# Substitutions in a minibinder against carboxymuconolactone decarboxylase

The starting design was an 81-residue minibinder that laid its first and third helices against a helical surface of a bacterial carboxymuconolactone decarboxylase. All structures and binding changes here were computed, not measured.

Target: MQMKNKRFERGLERLNQIDGEGGEKVISSLKEIAPDLGDYIVEFAFGDIYSREGLNLQEREIVTLASLLTQGGCEAQLEVHIQAALNVGLTPEKIIECFLQCIPYVGFPRVLNAVFLAEKLFKKE

Starting design: SDDLDDLDMAGVSEADARLRRSPLRVMRFAARYYDLDEPEIVRRVKAVYREAGPDKKLYEEAMDEVKADLMRAVEAAEAAQ

Backbone model:
């Protein structure tokens, strides 16, 4: 087995840890439209970046949440990664603290959008 | 007063109640920071819980109005700074 196969296998394992079956469904849906893009996402984002030493998955999800919140217009991905943060063991309180930490640098309106999205997600059964 | 701790979340575990309260507390914080009518925000949130009860659609519609009004006030205060 070559290094490419190991990156994909590691990436798929990480994707399952972070996003669960929802992540796999997104990658599968890309097969018809952009088949190589799904492979790049699995290998690079999850196999390489999320699998680096130096930060654990919870710390990486905190960075991911802050990045998506700050960009704006990423509500679909932000929703996915709020759930991912819970999946890797962040508490709802820590997720909210991550959003609050952004306020000094991005302001309340951008952060309130993230908080409102989290409230809806946390309310769901 | 922090009356959000007194919200009636009948049929909800304490862990679920804590999960639901965290985002609502940020709404209070925002209102206080911009010197808005924070007691009115708390009153409206309490009314949503009391009047909607277990009706998820009614809850979402009513809570979305509170959220929209708060966001509008916050954005206006930001523009004035």
């Amino acid at each position: 087995m070559q290094m490419k196969n190991k990156r994909f296998e590691r990436g798929l394992e990480r994707l399952n840890q972070i996003d669960g079956e929802g992540g796999e469904k997104v990658i599968s849906s890309l097969k018809e439209i952009a088949p190589d893009l799904g492979d790049y996402i699995v290998e690079f984002a999850f196999g390489d970046i999320y699998s680096r030493e130096g930060l654990n998955l919870q710390e990486r999800e905190i960075v991911t949440l802050a990045s998506l919140l700050t960009q704006g217009g990423c509500e679909a991905q932000l929703e996915v990664h709020i759930q991912a943060a819970l999946n890797v063991g962040l508490t709802p309180e820590k997720i909210i603290e991550c959003f609050l930490q952004c306020i000094p640098y991005v302001g309340f309106p951008r952060v309130l959008n993230a908080v409102f999205l989290a409230e809806k997600l946390f309310k769901k059964e | 007063s922090d009356d959000l701790d007194d919200l009636d979340m009948a049929g909800v575990s304490e862990a679920d109640a804590r999960l639901r309260r965290s985002p609502l507390r940020v709404m209070r914080f925002a209102a206080r920071y911009y010197d808005l009518d924070e007691p009115e925000i708390v009153r409206r949130v309490k009314a949503v819980y009391r009047e909607a009860g277990p009706d998820k659609k009614l809850y979402e519609e009513a809570m979305d109005e509170v959220k929209a009004d708060l966001m509008r006030a916050v954005e206006a205060a930001e523009a004035a700074q």

On binder helix 1, F29, A30, Y33 and Y34 gathered around target F108, while V26 met target L100 and V115. Binder M27, with M71 and V74 from helix 3, covered target P109, L112 and F116. Beside this hydrophobic patch, binder Y59, D64 and K67 engaged the charged target residues E119 and K120.

## P23W and K67Y

Predicted binding by this mutant trailed that of the starting design. Binder P23 had rested against target E119 and F122, while K67 lay on target F116 and formed a salt bridge with E119. The mutant could not be placed reliably, but lost charge pairing or crowding by either new ring could explain the decline.

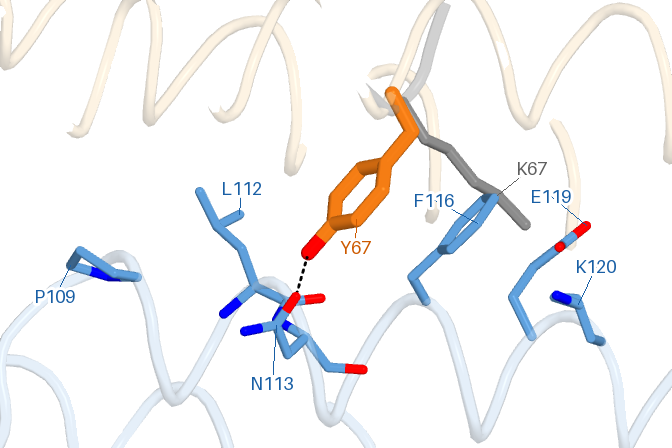
K67Y, with the old side chain gray, the new one orange, and target P109, L112, N113, F116, E119 and K120 blue. These views use one predicted model apiece and draw its polar contacts as dashes; the description keeps to bonds found in a majority of the models.

## K67I and E78F

With K67I and E78F in place, modelled binding fell. Isoleucine could not preserve the salt bridge to target E119, and binder E78, farther along helix 3, had only grazed target F108 and P109. Whether the new phenylalanine reached them was unclear, because the mutant's position was uncertain.

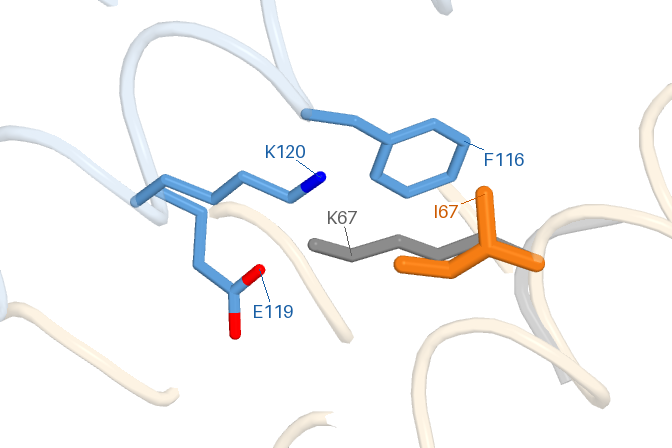
K67I beside target F116, E119 and K120.

## L19W and K56Q

When L19W and K56Q were made, predicted binding stayed about level. On helix 1, L19 had contacted target P92 and F122, whereas tryptophan met E119, F122 and K123. On helix 3, residue 56 shifted from target E125 to K123. Other contacts came and went, suggesting a rearrangement with no net benefit, and neither substitution was kept.

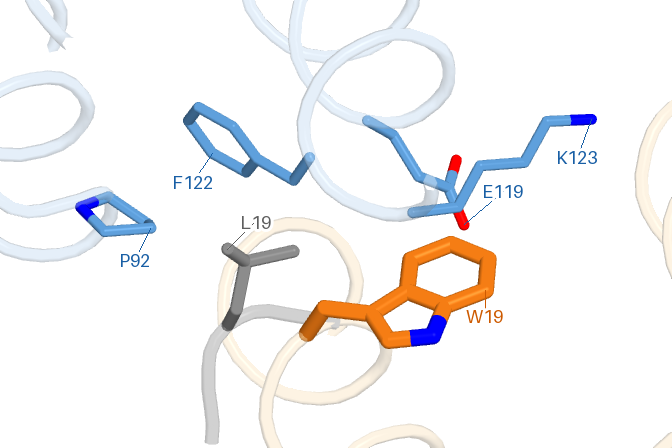
L19W with target P92, E119, F122 and K123.

## M71V

The M71V substitution reduced predicted affinity. From helix 3, the long, flexible methionine had spanned target P109, L112 and F116. No dependable complex emerged, but valine is probably too short to cover that patch, and it is less suited to a helix.

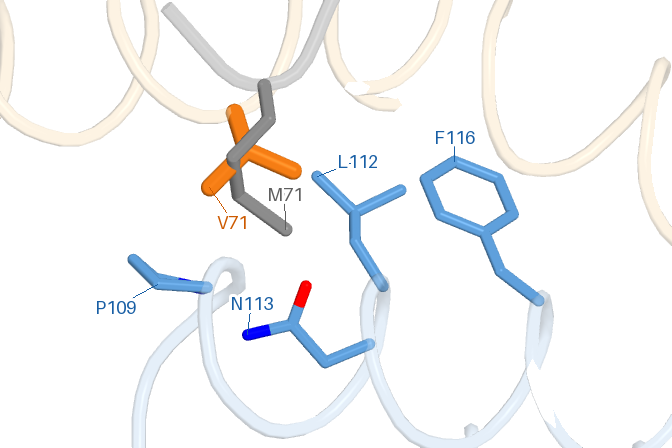
M71V with target P109, L112, N113 and F116.

## K56Q

Computed binding by the K56Q mutant resembled that of the current lead, still the starting design. Binder K56 had leaned on E125 in a target loop. The glutamine's contacts could not be assigned, but the positive charge appeared dispensable in this setting. The substitution was not carried forward.

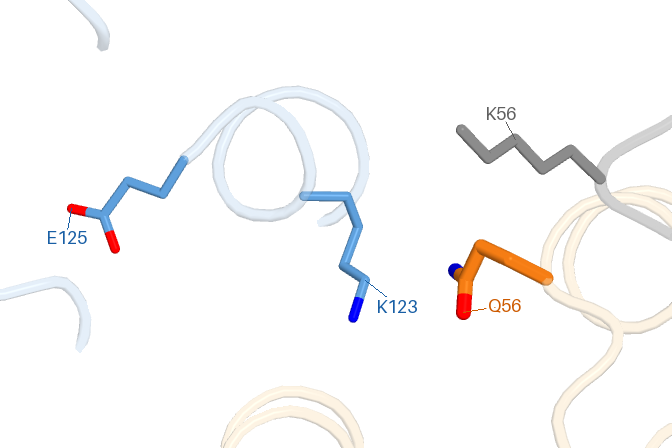
K56Q near target K123 and E125.

## R18N and E60F

With R18N and E60F in place, predicted binding rose. Asparagine on helix 1 gave up the salt bridge to target E93. On helix 3, E60 had lacked a stable partner, whereas phenylalanine lay against target E119, K120 and K123, plausibly using the hydrocarbon stems of those charged side chains. Among other shifts, binder V26 gained target L112 and binder F29 gained target I103. This mutant became the current lead.

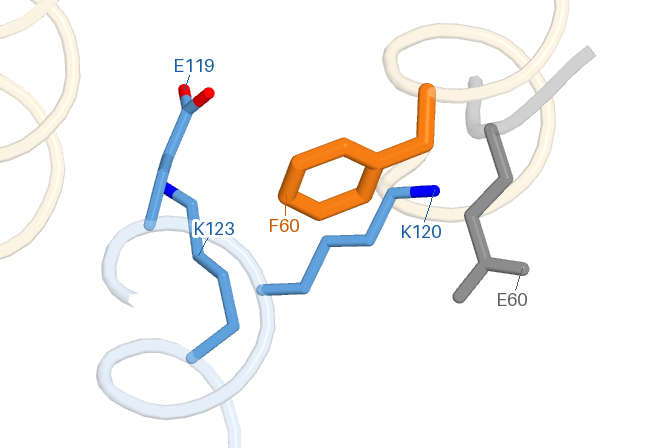
E60F with target E119, K120 and K123.

## F29I and Y59F

Making F29I and Y59F sent modelled binding down. Binder F29 had touched target I103 and F108, and binder Y59 had hydrogen-bonded to target E119. Losing the ring at 29 or the hydroxyl at 59 might have mattered, but there was no trustworthy structure to check.

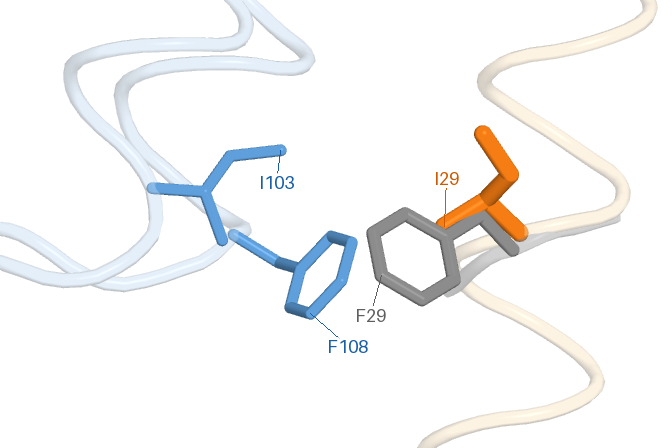
F29I beside target I103 and F108.

## N18R

The N18R substitution enhanced predicted affinity. Like the asparagine, the restored arginine only brushed target E93, and contact with target L112 passed from binder V26 to V74. These contacts did not explain the gain, although longer-range attraction to E93 may have helped. The mutant became the current lead and differed from the start only by E60F, identifying that substitution as beneficial by itself.

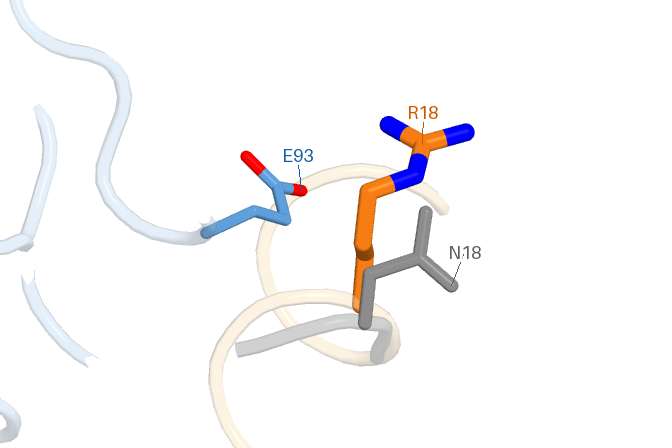
N18R near target E93.

## F29L and A30V

Predicted binding by this mutant fell far behind that of the current lead. Binder F29 had contacted target I103 and F108, with A30 tucked against F108 and L112. Valine may have overfilled a space suited to alanine, or leucine may have replaced the ring poorly. The binding geometry remained unresolved.

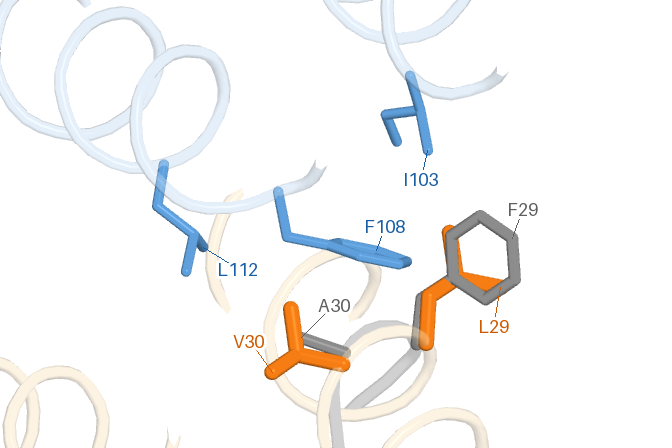
F29L and A30V with target I103, F108 and L112.

## Y34M

With Y34M in place, computed binding dropped. Both tyrosine and methionine reached target F108 from helix 1, so the partner was unchanged. A broad, rigid aromatic ring probably suited that phenylalanine better than a flexible chain did.

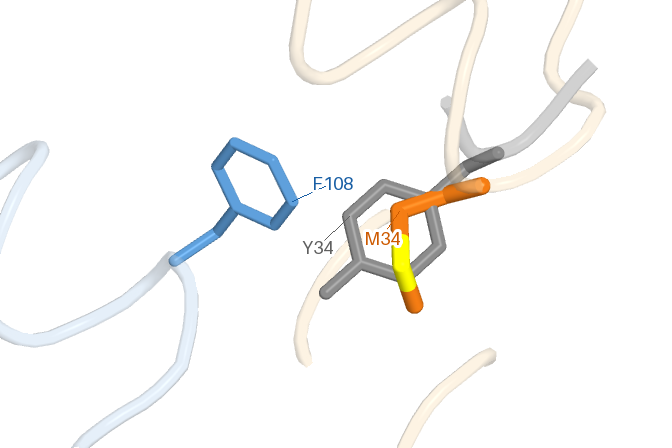
Y34M beside target F108.

## M27L

When M27L was made, predicted binding went down sharply. The helix 1 methionine had pressed against target F116, and the mutant had no well-defined placement. Leucine is similarly hydrophobic but branched, so the loss suggested a requirement for methionine's shape and reach.

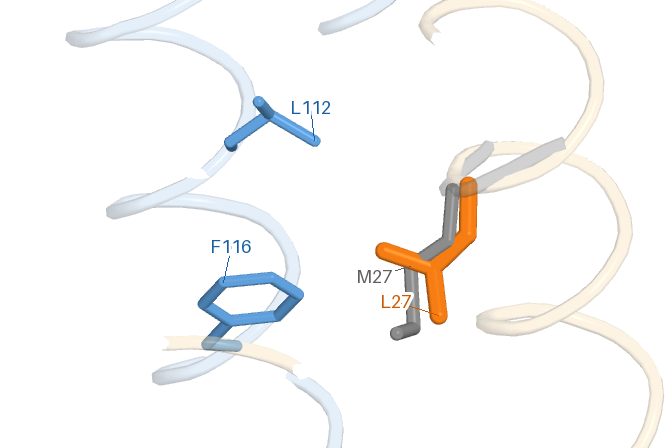
M27L with target L112 and F116.

## D64Y

The D64Y substitution lowered modelled affinity. The helix 3 aspartate had formed a salt bridge with target K120, whereas tyrosine found no lasting contact. Binder V74 also lost target L112. The mutant seemed to have surrendered a useful charge pair without gaining any packing.

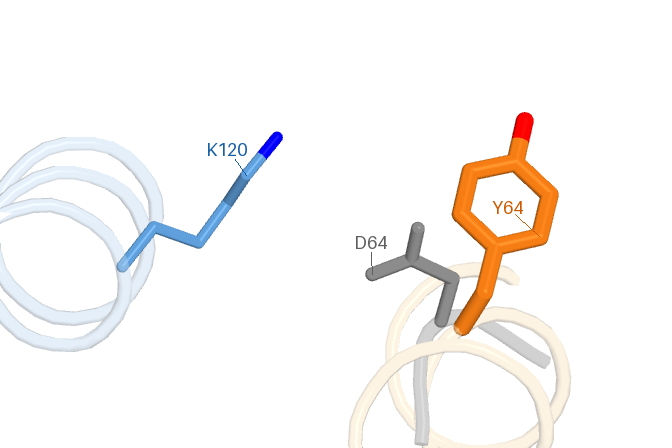
D64Y near target K120.

## K67V and V74W

Predicted binding by this mutant trailed that of the current lead by a wide margin. Binder K67 had contacted target F116 and paired with E119, while V74 sat against target P109 and L112. Valine removed the charge at 67, and tryptophan may have been too bulky at 74, though no reliable arrangement was available to confirm either cause.

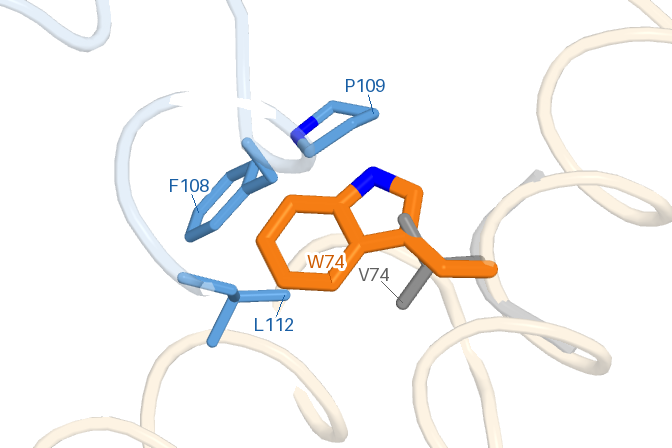
V74W, with the mutant overlaid on the earlier design's pose, beside target F108, P109 and L112.

## P23I and F29I

With P23I and F29I in place, predicted binding rose greatly. On helix 1, I23 touched target E119 as proline had, while I29 kept target F108 but lost I103. Binder R18, L19 and Y59 gained packing against target E93, E119 and K123, respectively, although L19 left target P92 and binder V74 left target L112.

Replacing proline restores a backbone hydrogen-bond donor, which may have let the helix settle better. F29I had earlier accompanied a loss, making P23I the likelier contributor, but neither was tested alone. Both were carried into the current lead.

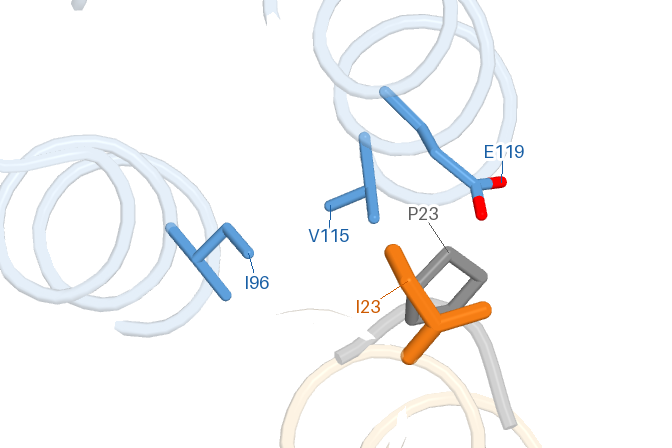
P23I with target I96, V115 and E119.

## Y33M and K56Q

Making Y33M and K56Q brought computed binding down. Methionine at 33 still touched target F108, but without an aromatic ring. In the current lead, K56 hydrogen-bonded to the backbone of target K123 and E125; glutamine kept only the packing against K123, and binder Y59 lost that residue. Because K56 now had different contacts, the earlier neutral K56Q result could not pin the loss on Y33M.

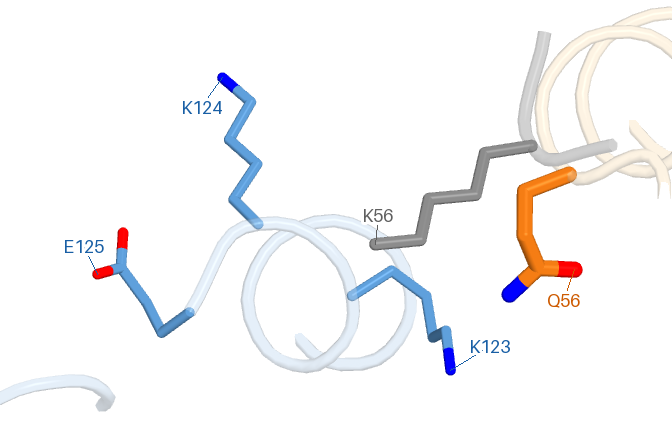
K56Q with target K123, K124 and E125.

## D16E and K67R

Together, D16E and K67R reduced predicted affinity. On helix 1, glutamate preserved the aspartate's salt bridge to target K123. Arginine at 67 stayed on target F116 but lost the bridge to E119 and approached the positive K120, while binder L19 also lost target E119. The poorer charge match at 67 seemed the likelier cause, though it was not isolated.

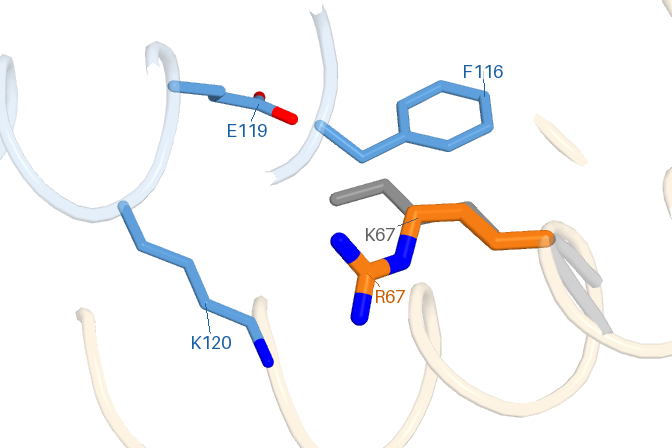
K67R with target F116, E119 and K120.

## I23L and F60D

Modelled binding by this mutant fell short of that of the current lead. Leucine at 23 kept target E119 and added F116. Aspartate at 60 exchanged the ring's broad packing for a salt bridge to target K123, which in turn lost its contacts with binder D16 and K56. Given the benefit of E60F, removing the ring was a plausible cause.

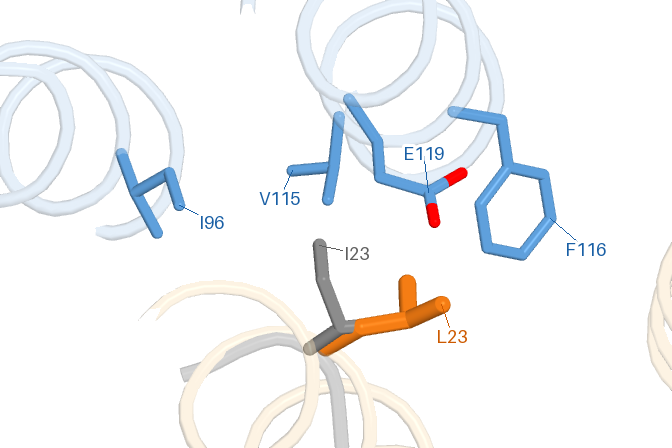
I23L with target I96, V115, F116 and E119.

## The final design: P23I, F29I and E60F

The best design carried P23I, F29I and E60F. Its interface was modelled with confidence, and its predicted binding far surpassed that of the start.

Final design: SDDLDDLDMAGVSEADARLRRSILRVMRIAARYYDLDEPEIVRRVKAVYREAGPDKKLYFEAMDEVKADLMRAVEAAEAAQ

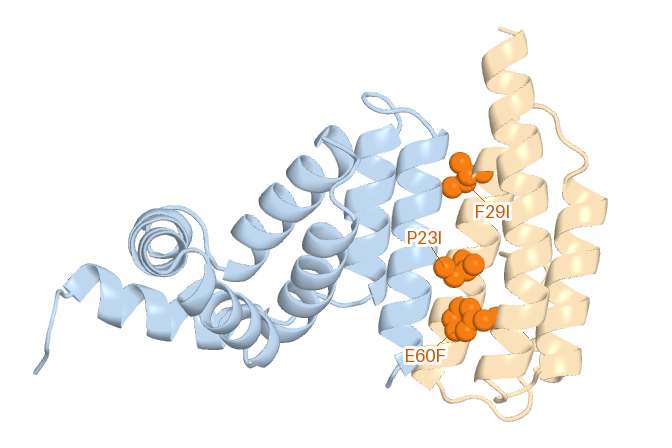
The whole final complex, with the target pale blue, the binder pale orange, and the side chains from P23I, F29I and E60F as orange spheres.

On the target's hydrophobic patch, the predictions favored an aromatic ring at binder position 34 against target F108, and methionines at 27 and 71 against target F116. Evidence from paired substitutions also supported, less directly, keeping binder Y33, a small A30 and a compact V74, and placing isoleucine at both 23 and 29.

Along target E119, K120 and K123, they favored phenylalanine over an acidic residue at binder position 60, and aspartate at 64 opposite K120. Arginine was preferred to asparagine at 18, near target E93. Binder Y59 and K67 supplied polar partners for E119, and every mutant replacing K67 lost predicted affinity, though always alongside another substitution. The changes to avoid were branched replacements for the interface methionines, broken charge pairs with target E119 or K120, and probably extra bulk against target P109 and L112.